# Fitting a nanobody to a helical site on an Adf-1-like protein

How does a binder cover exposed hydrophobic side chains while satisfying the charged groups around them? This is the problem posed by a largely helical site on transcription factor Adf-1-like isoform X2 from Dacini, where leucine and aromatic rings sit among acidic and basic residues.

Target sequence, possibly a single domain: MNDEKVIEEVRAREILYNKACVGYRVPSKKKAAWVSVAKELGATDEQCSKRWLTLRERFSREVRKMESPSGSGASNTETWPLFDNMSFLKLYIQPRPNRCTTNIFQK

Starting nanobody (VHH): EVQLVESGGGLVQPGGSLTLSCAASGFTSGIVTMAWYRQAPGKKRELVAFITSGGSTNYMDSVKGRFTISRDNAKNSVYLQMNSLRAEDTAVYYCAAVARLSVGPSWGQGTLVTVSS

Co-folded model of the target and the binder:
Amino acid sequence: MNDEKVIEEVRAREILYNKACVGYRVPSKKKAAWVSVAKELGATDEQCSKRWLTLRERFSREVRKMESPSGSGASNTETWPLFDNMSFLKLYIQPRPNRCTTNIFQK
Amino acid sequence: EVQLVESGGGLVQPGGSLTLSCAASGFTSGIVTMAWYRQAPGKKRELVAFITSGGSTNYMDSVKGRFTISRDNAKNSVYLQMNSLRAEDTAVYYCAAVARLSVGPSWGQGTLVTVSS
Repeated sequence: MNDEKVIEEVRAREILYNKACVGYRVPSKKKAAWVSVAKELGATDEQCSKRWLTLRERFSREVRKMESPSGSGASNTETWPLFDNMSFLKLYIQPRPNRCTTNIFQK
Repeated sequence: EVQLVESGGGLVQPGGSLTLSCAASGFTSGIVTMAWYRQAPGKKRELVAFITSGGSTNYMDSVKGRFTISRDNAKNSVYLQMNSLRAEDTAVYYCAAVARLSVGPSWGQGTLVTVSS
């Protein structure tokens, strides 16, 4: 299963990652969206959702590396090839409570 | 010293059109996603549209077919062509950009769009 294609198909279906989307908490609507992704990928909806979870967890780890107090960019030369493909999720990041390292420029 | 500067807002009649522009500067890593948000008085800020560096676009349902997002990577600029405007589109529109090495989006100061007869 091609990970770039998984990301592309999920990105097109906002209900799978936008908590403000109507139907985000409606299991039948999310299942329908996963079935639609699965049709495009030639896989099962369970395979697609599990792969997406793995990709999202990896992306979360990569984002946490950037929350280092030192700004840490110079020591992290190895780049996850799918990082840019996943970066649209940053538009949906909620501020963490009691955070001085979160994006404080939200207005 | 990241800056996002919106322009193109104004007063327009229902059914009219506007083009919003946003120029980004001061980013030290590449901009991977650019977006437009809006906030009407008394309402939550909502994501209107985004465009990836590869040109993939996404729109909120109420603006599909009426709004078009585009970007010029050479100018680090994003645009929102707004057609068939309705009173419900009245809001302050904010440009946002996500750089590769940032945790979340950087924001502009907003440009007001008023749709009124």

All structures and outcomes here come from computation, not measurement. Numbering is sequential along each chain and follows no antibody scheme.

At the start, binder Thr33, Ala35, Phe50 and Val98 surround target Leu91. The binder's CDR2 loop meets target Arg11, while CDR3 engages target Asp84 and Lys90. Each candidate mutates the parent sequence, the best binder so far, and replaces it only if predicted to bind better.

## Candidate 1

Consider p.Val32Asn + p.Thr52Trp, which is predicted to worsen binding. Both new residues keep a former target neighbour, Ser87 and Arg11 respectively, and add a hydrogen bond to the target Asp84 backbone. These apparent gains do not explain the decline.

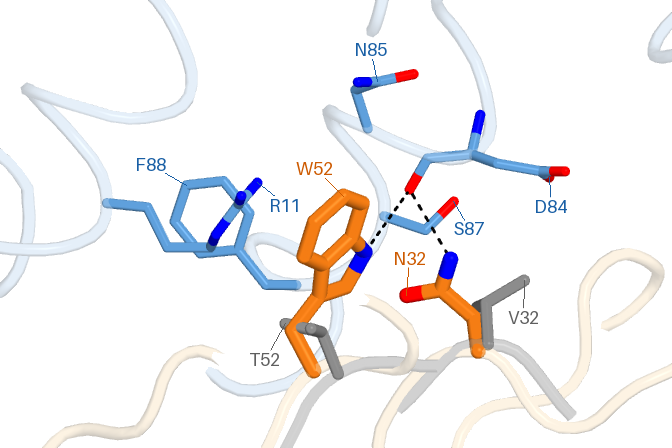
The p.Val32Asn + p.Thr52Trp sites, with old side chains gray, new ones orange, and target residues including Arg11, Asp84 and Ser87 blue. Dashes in these pictures mark polar contacts in a single prediction; a bond that most other predictions lack is treated as absent in the text.

## Candidate 2

Modelled binding strength for p.Asn58Asp + p.Val103Asp seems far lower than for the parent sequence. No reliable pose emerges. In the parent, binder Asn58 bonds to the target Arg11 backbone and binder Val103 lies against target Glu67, so a lost hydrogen-bond donor and charge repulsion are both plausible causes.

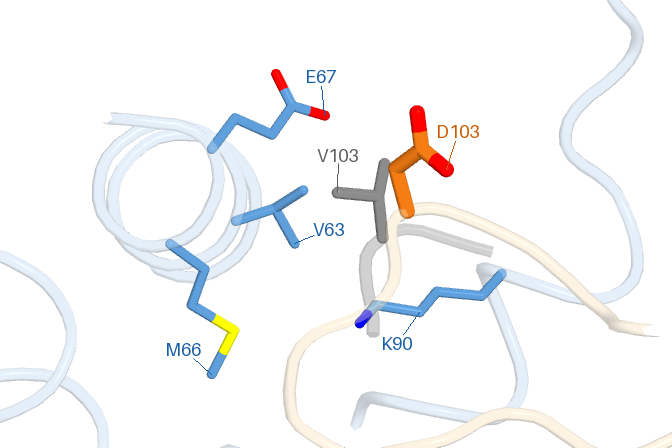
The p.Val103Asp site with target Val63, Met66, Glu67 and Lys90.

## Candidate 3

Predicted affinity for p.Phe50Tyr + p.Arg100Glu goes down sharply. The binder cannot be placed with confidence. Its original Phe50 covers target Phe88, Leu91 and Tyr92, and its Arg100 forms a salt bridge with target Asp84. Reversing that charge could be costly, as could burying a hydroxyl.

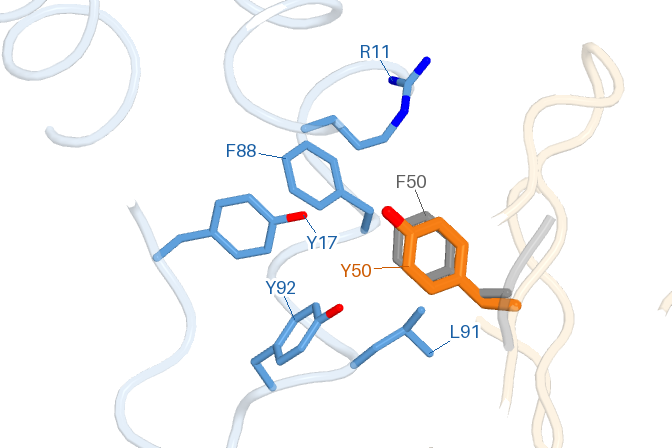
The p.Phe50Tyr site with target Arg11, Phe88, Leu91 and Tyr92.

## Candidate 4

With p.Asn58Asp + p.Ser102Asn, computed affinity falls steeply. The parent's hydrogen bonds, from Asn58 to target Arg11 and from the Ser102 backbone to target Lys90, cannot be followed into this uncertain complex. Recurrence casts suspicion on binder Asp58 without isolating it.

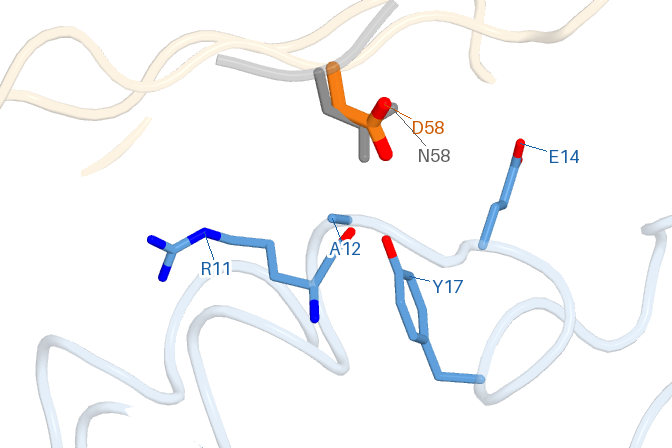
The p.Asn58Asp site with target Arg11, Ala12, Glu14 and Tyr17.

## Candidate 5

Consider p.Gly30Ser + p.Gly104Leu, which is expected to improve binding. Binder position 30 makes no lasting contact in either form. Binder Gly104 only grazes target Lys90, whereas leucine rests on target Ile93 and Pro95. Binder Val103 also gains target Val63, and binder Pro105 gains target Leu91. A wider hydrophobic footprint probably helps, and both mutations carry forward.

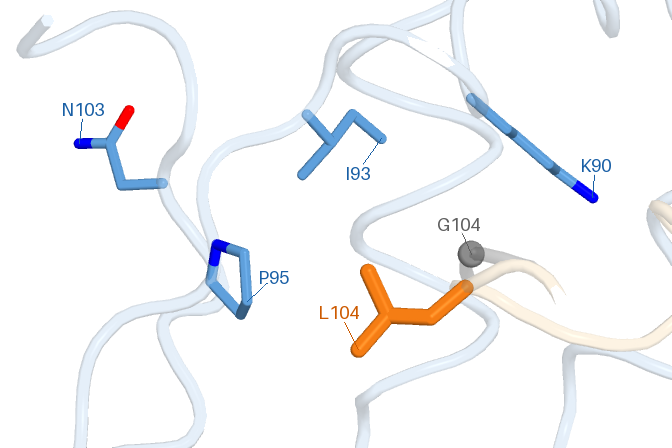
The p.Gly104Leu site with target Lys90, Ile93 and Pro95.

## Candidate 6

Computed binding strength for p.Tyr59Arg + p.Val98Ser seems lower than for the parent sequence. Binder position 59 has no steady partner before or after. Binder Val98 packs against target Lys90 and Leu91, but serine merely brushes target Ser87 and Lys90, suggesting a loss of useful nonpolar cover.

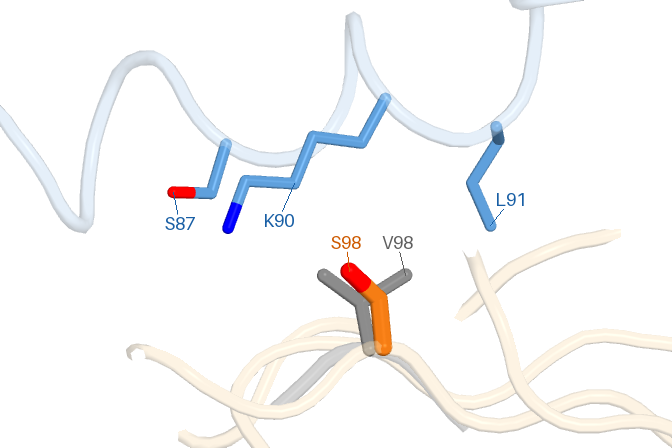
The p.Val98Ser site with target Ser87, Lys90 and Leu91.

## Candidate 7

Predicted affinity for p.Val103Met + p.Pro105Tyr drops a long way. Methionine keeps valine's contacts with target Val63 and Glu67 but loses target Met66, while tyrosine touches target Leu91 as proline does. So small a change leaves the size of the drop unexplained.

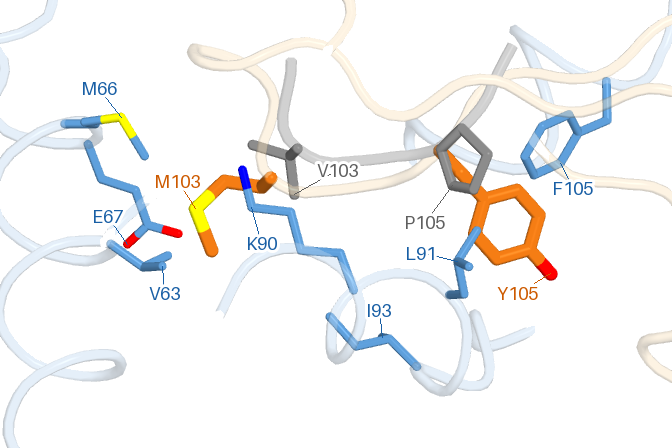
The p.Val103Met + p.Pro105Tyr sites with target Val63, Met66, Glu67 and Leu91.

## Candidate 8

With p.Phe50Tyr + p.Arg100Val, modelled affinity falls sharply. Tyrosine adds a hydrogen bond to target Arg11, but binder Thr52, Ser56 and Asn58 lose contacts with that residue. Valine keeps the backbone bond to target Lys90 while giving up target Phe83 and the salt bridge to target Asp84. Either set of losses could outweigh the new bond.

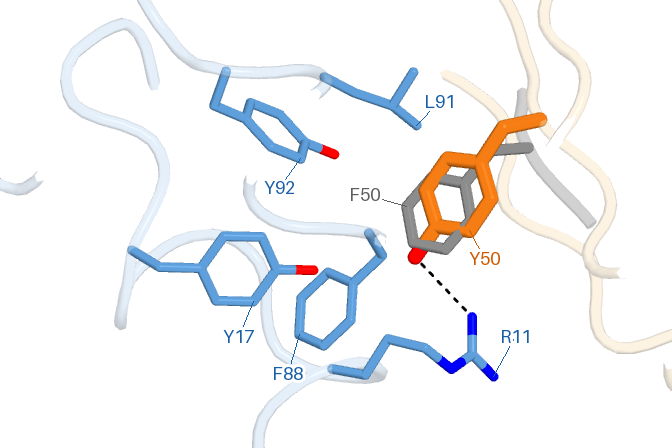
The p.Phe50Tyr site with target Arg11, Tyr17, Phe88 and Leu91.

## Candidate 9

Consider p.Phe50Leu + p.Arg100Ser, which is predicted to weaken binding greatly. Leucine retains target Leu91 but no longer reaches target Arg11 or Phe88. Serine trades the salt bridge with target Asp84 for a hydrogen bond and loses target Phe83. Both replacements may be too short to span their sites.

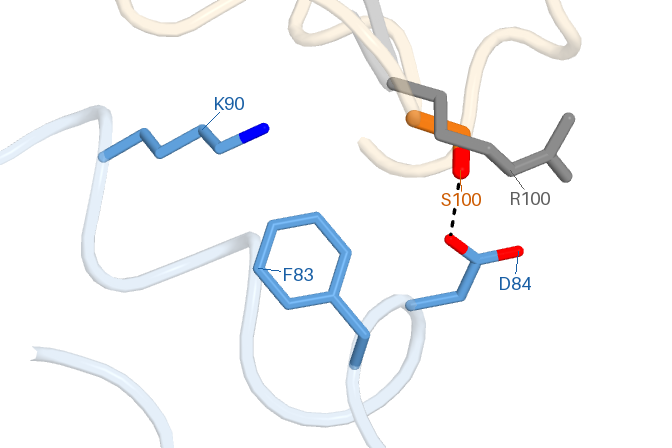
The p.Arg100Ser site with target Phe83, Asp84 and Lys90.

## Candidate 10

Expected binding strength for p.Thr52Asp + p.Ser56Tyr is lower than for the parent sequence. Both positions face target Arg11: aspartate turns packing into a salt bridge, while tyrosine turns a hydrogen bond into packing. The charge pair may not repay the lost bond and the cost of stripping water from a carboxylate.

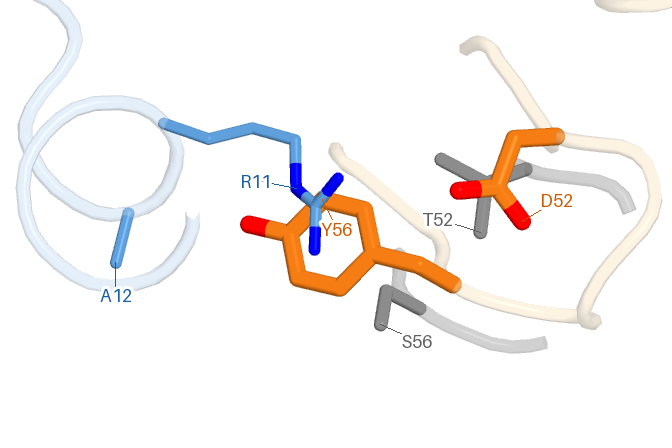
The p.Thr52Asp + p.Ser56Tyr sites with target Arg11 and Ala12.

## Candidate 11

Predicted affinity for p.Ser56Phe + p.Asn58Glu goes far down. The original residues hydrogen-bond to target Arg11, whereas phenylalanine only leans on it and glutamate skims target Ala12. Binder Thr52 also loses the arginine. Dismantling this polar network is a likely cause.

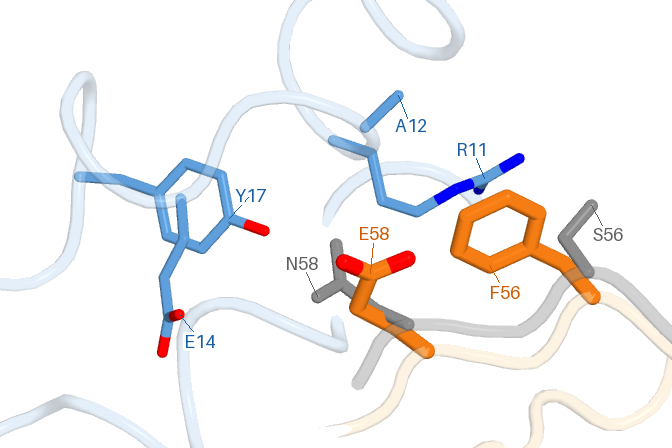
The p.Ser56Phe + p.Asn58Glu sites with target Arg11, Ala12, Glu14 and Tyr17.

## Candidate 12

With p.Met34Arg + p.Ala99Leu, computed affinity rises. Binder position 34 still lacks a steady contact, and position 99 keeps its backbone bond to target Lys90. Packing on target Leu91 is gained by binder Tyr37 and lost by binder Thr33, while binder Asp61 nears the like-charged target Glu14. These mixed changes offer no clear explanation. Both mutations join the parent sequence.

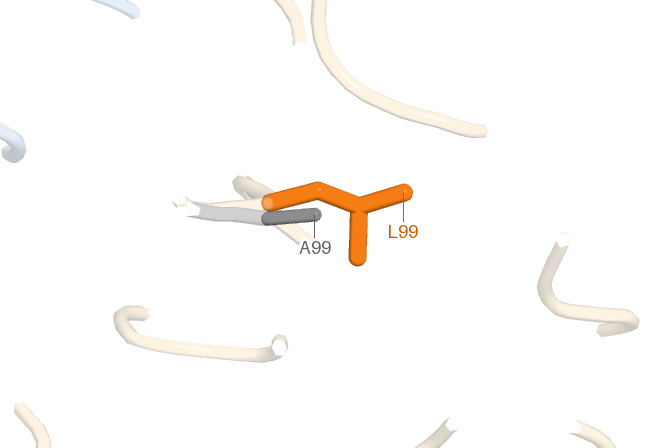
The p.Ala99Leu site, with no target residue near enough to draw.

## Candidate 13

Consider p.Leu104Phe + p.Pro105Asp, which tends to worsen modelled binding. The pose shifts, and phenylalanine meets target Asn98 where leucine meets target Ile93. Aspartate loses proline's faint touch on target Leu91, and binder Val103 leaves target Val63. Poorer hydrophobic packing may be responsible.

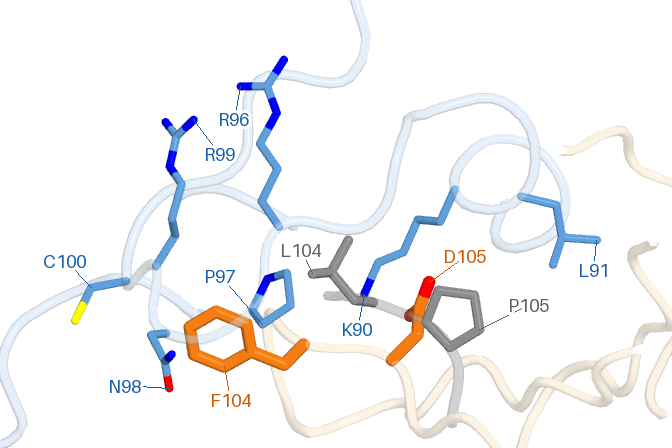
The p.Leu104Phe + p.Pro105Asp sites with target Lys90, Leu91 and Asn98.

## Candidate 14

Predicted binding strength for p.Ser56Asp + p.Pro105Leu seems far below that of the parent sequence. Aspartate turns a light contact with target Arg11 into a salt bridge, but sits near the negative target Glu8. Leucine loses proline's marginal contacts. The binder shifts, and its Leu99 and Ser102 lose their backbone bonds to target Lys90, plausibly a heavy cost.

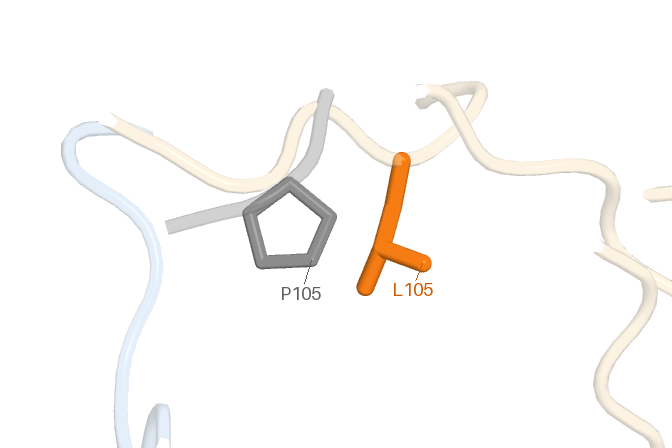
The p.Pro105Leu site, with the old binder overlaid on the new pose and no target residue near enough to draw.

## Candidate 15

Predicted affinity for p.Asn58Ser + p.Val98Tyr goes down steeply. There is no dependable structure to inspect. Serine may be too short for asparagine's bond to the target Arg11 backbone, and tyrosine may crowd valine's place against target Ser87, Lys90 and Leu91.

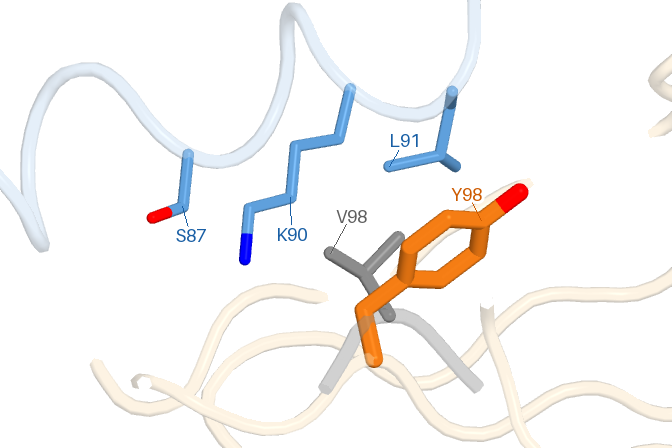
The p.Val98Tyr site with target Ser87, Lys90 and Leu91.

## Candidate 16

With p.Thr33Val + p.Leu101Tyr, expected affinity rises. Threonine only grazes target Phe88 and Leu91, whereas valine settles against that phenylalanine. Tyrosine, like leucine, scarcely reaches target Met66. Binder Asn58 gains a hydrogen bond and packing with target Arg11 as binder Thr52 withdraws. A methyl in place of a hydroxyl plausibly suits the aromatic neighbour, though neither mutation is tested alone. Both carry forward.

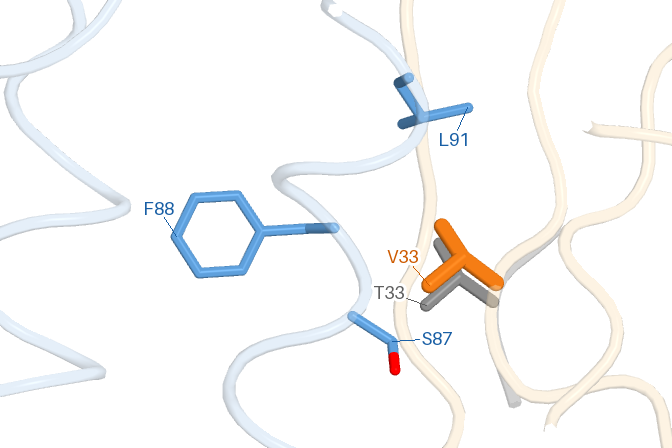
The p.Thr33Val site with target Ser87, Phe88 and Leu91.

## Candidate 17

Consider p.Asn58Asp + p.Leu104Glu, which is computed to worsen binding severely. Aspartate loses asparagine's hydrogen bonds to target Arg11 and Tyr17, and glutamate abandons leucine's contact with target Ile93. Carboxylates appear to substitute poorly for an amide donor and a hydrophobic side chain.

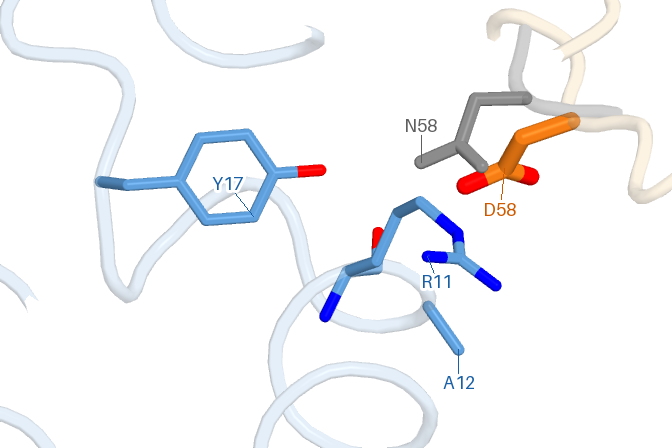
The p.Asn58Asp site with target Arg11, Ala12 and Tyr17.

## Candidate 18

Modelled binding strength for p.Ser56Thr + p.Ser102Gly seems much lower than for the parent sequence. Threonine loses serine's hydrogen bonds to target Glu8 and Arg11, and binder Asn58 loses bonds to target Arg11 and Tyr17. Glycine preserves the backbone bond to target Lys90. The added methyl may disturb CDR2, or glycine may loosen CDR3.

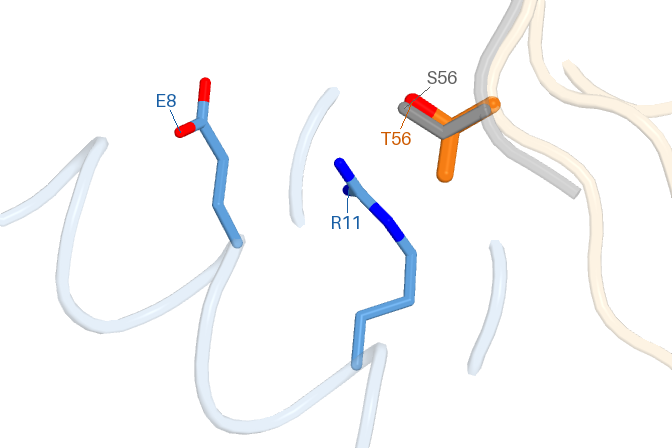
The p.Ser56Thr site with target Glu8 and Arg11.

## What the predictions favor

Candidate 16 is the best overall and is predicted to bind far better than the start. It carries p.Gly30Ser + p.Thr33Val + p.Met34Arg + p.Ala99Leu + p.Leu101Tyr + p.Gly104Leu.

Final sequence: EVQLVESGGGLVQPGGSLTLSCAASGFTSSIVVRAWYRQAPGKKRELVAFITSGGSTNYMDSVKGRFTISRDNAKNSVYLQMNSLRAEDTAVYYCAAVLRYSVLPSWGQGTLVTVSS

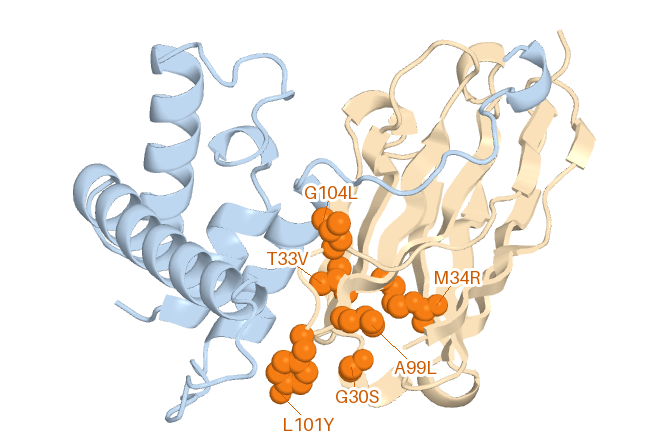
The final complex, with the target pale blue, the binder pale orange and side chains that differ from the start as orange spheres.

Because the mutations come in pairs, preferences at single positions are inferences. The confidently modelled final interface favors nonpolar cover over target Phe88, Leu91 and Tyr92, supplied by compact binder Val33, Ala35 and Val98 together with Tyr37, Leu47 and Phe50. Aliphatic binder Val103 and Leu104 extend that cover to target Val63 and Ile93.

Around this core, the predictions favor precise polar partners: a small hydroxyl at binder Ser56 for target Glu8 and Arg11, an amide at binder Asn58 for target Arg11 and Tyr17, and a long cation at binder Arg100 for target Asp84. They also favor a CDR3 shape that presents the backbone of binder residues 99, 100 and 102 to target Lys90.

The predictions disfavor candidates with acids at binder positions 52, 56 or 58, even when a salt bridge to target Arg11 forms, and those with acids in CDR3. They also argue against enlarging binder Ser56, replacing binder Phe50 or Arg100, and making binder Val98 polar or bulky.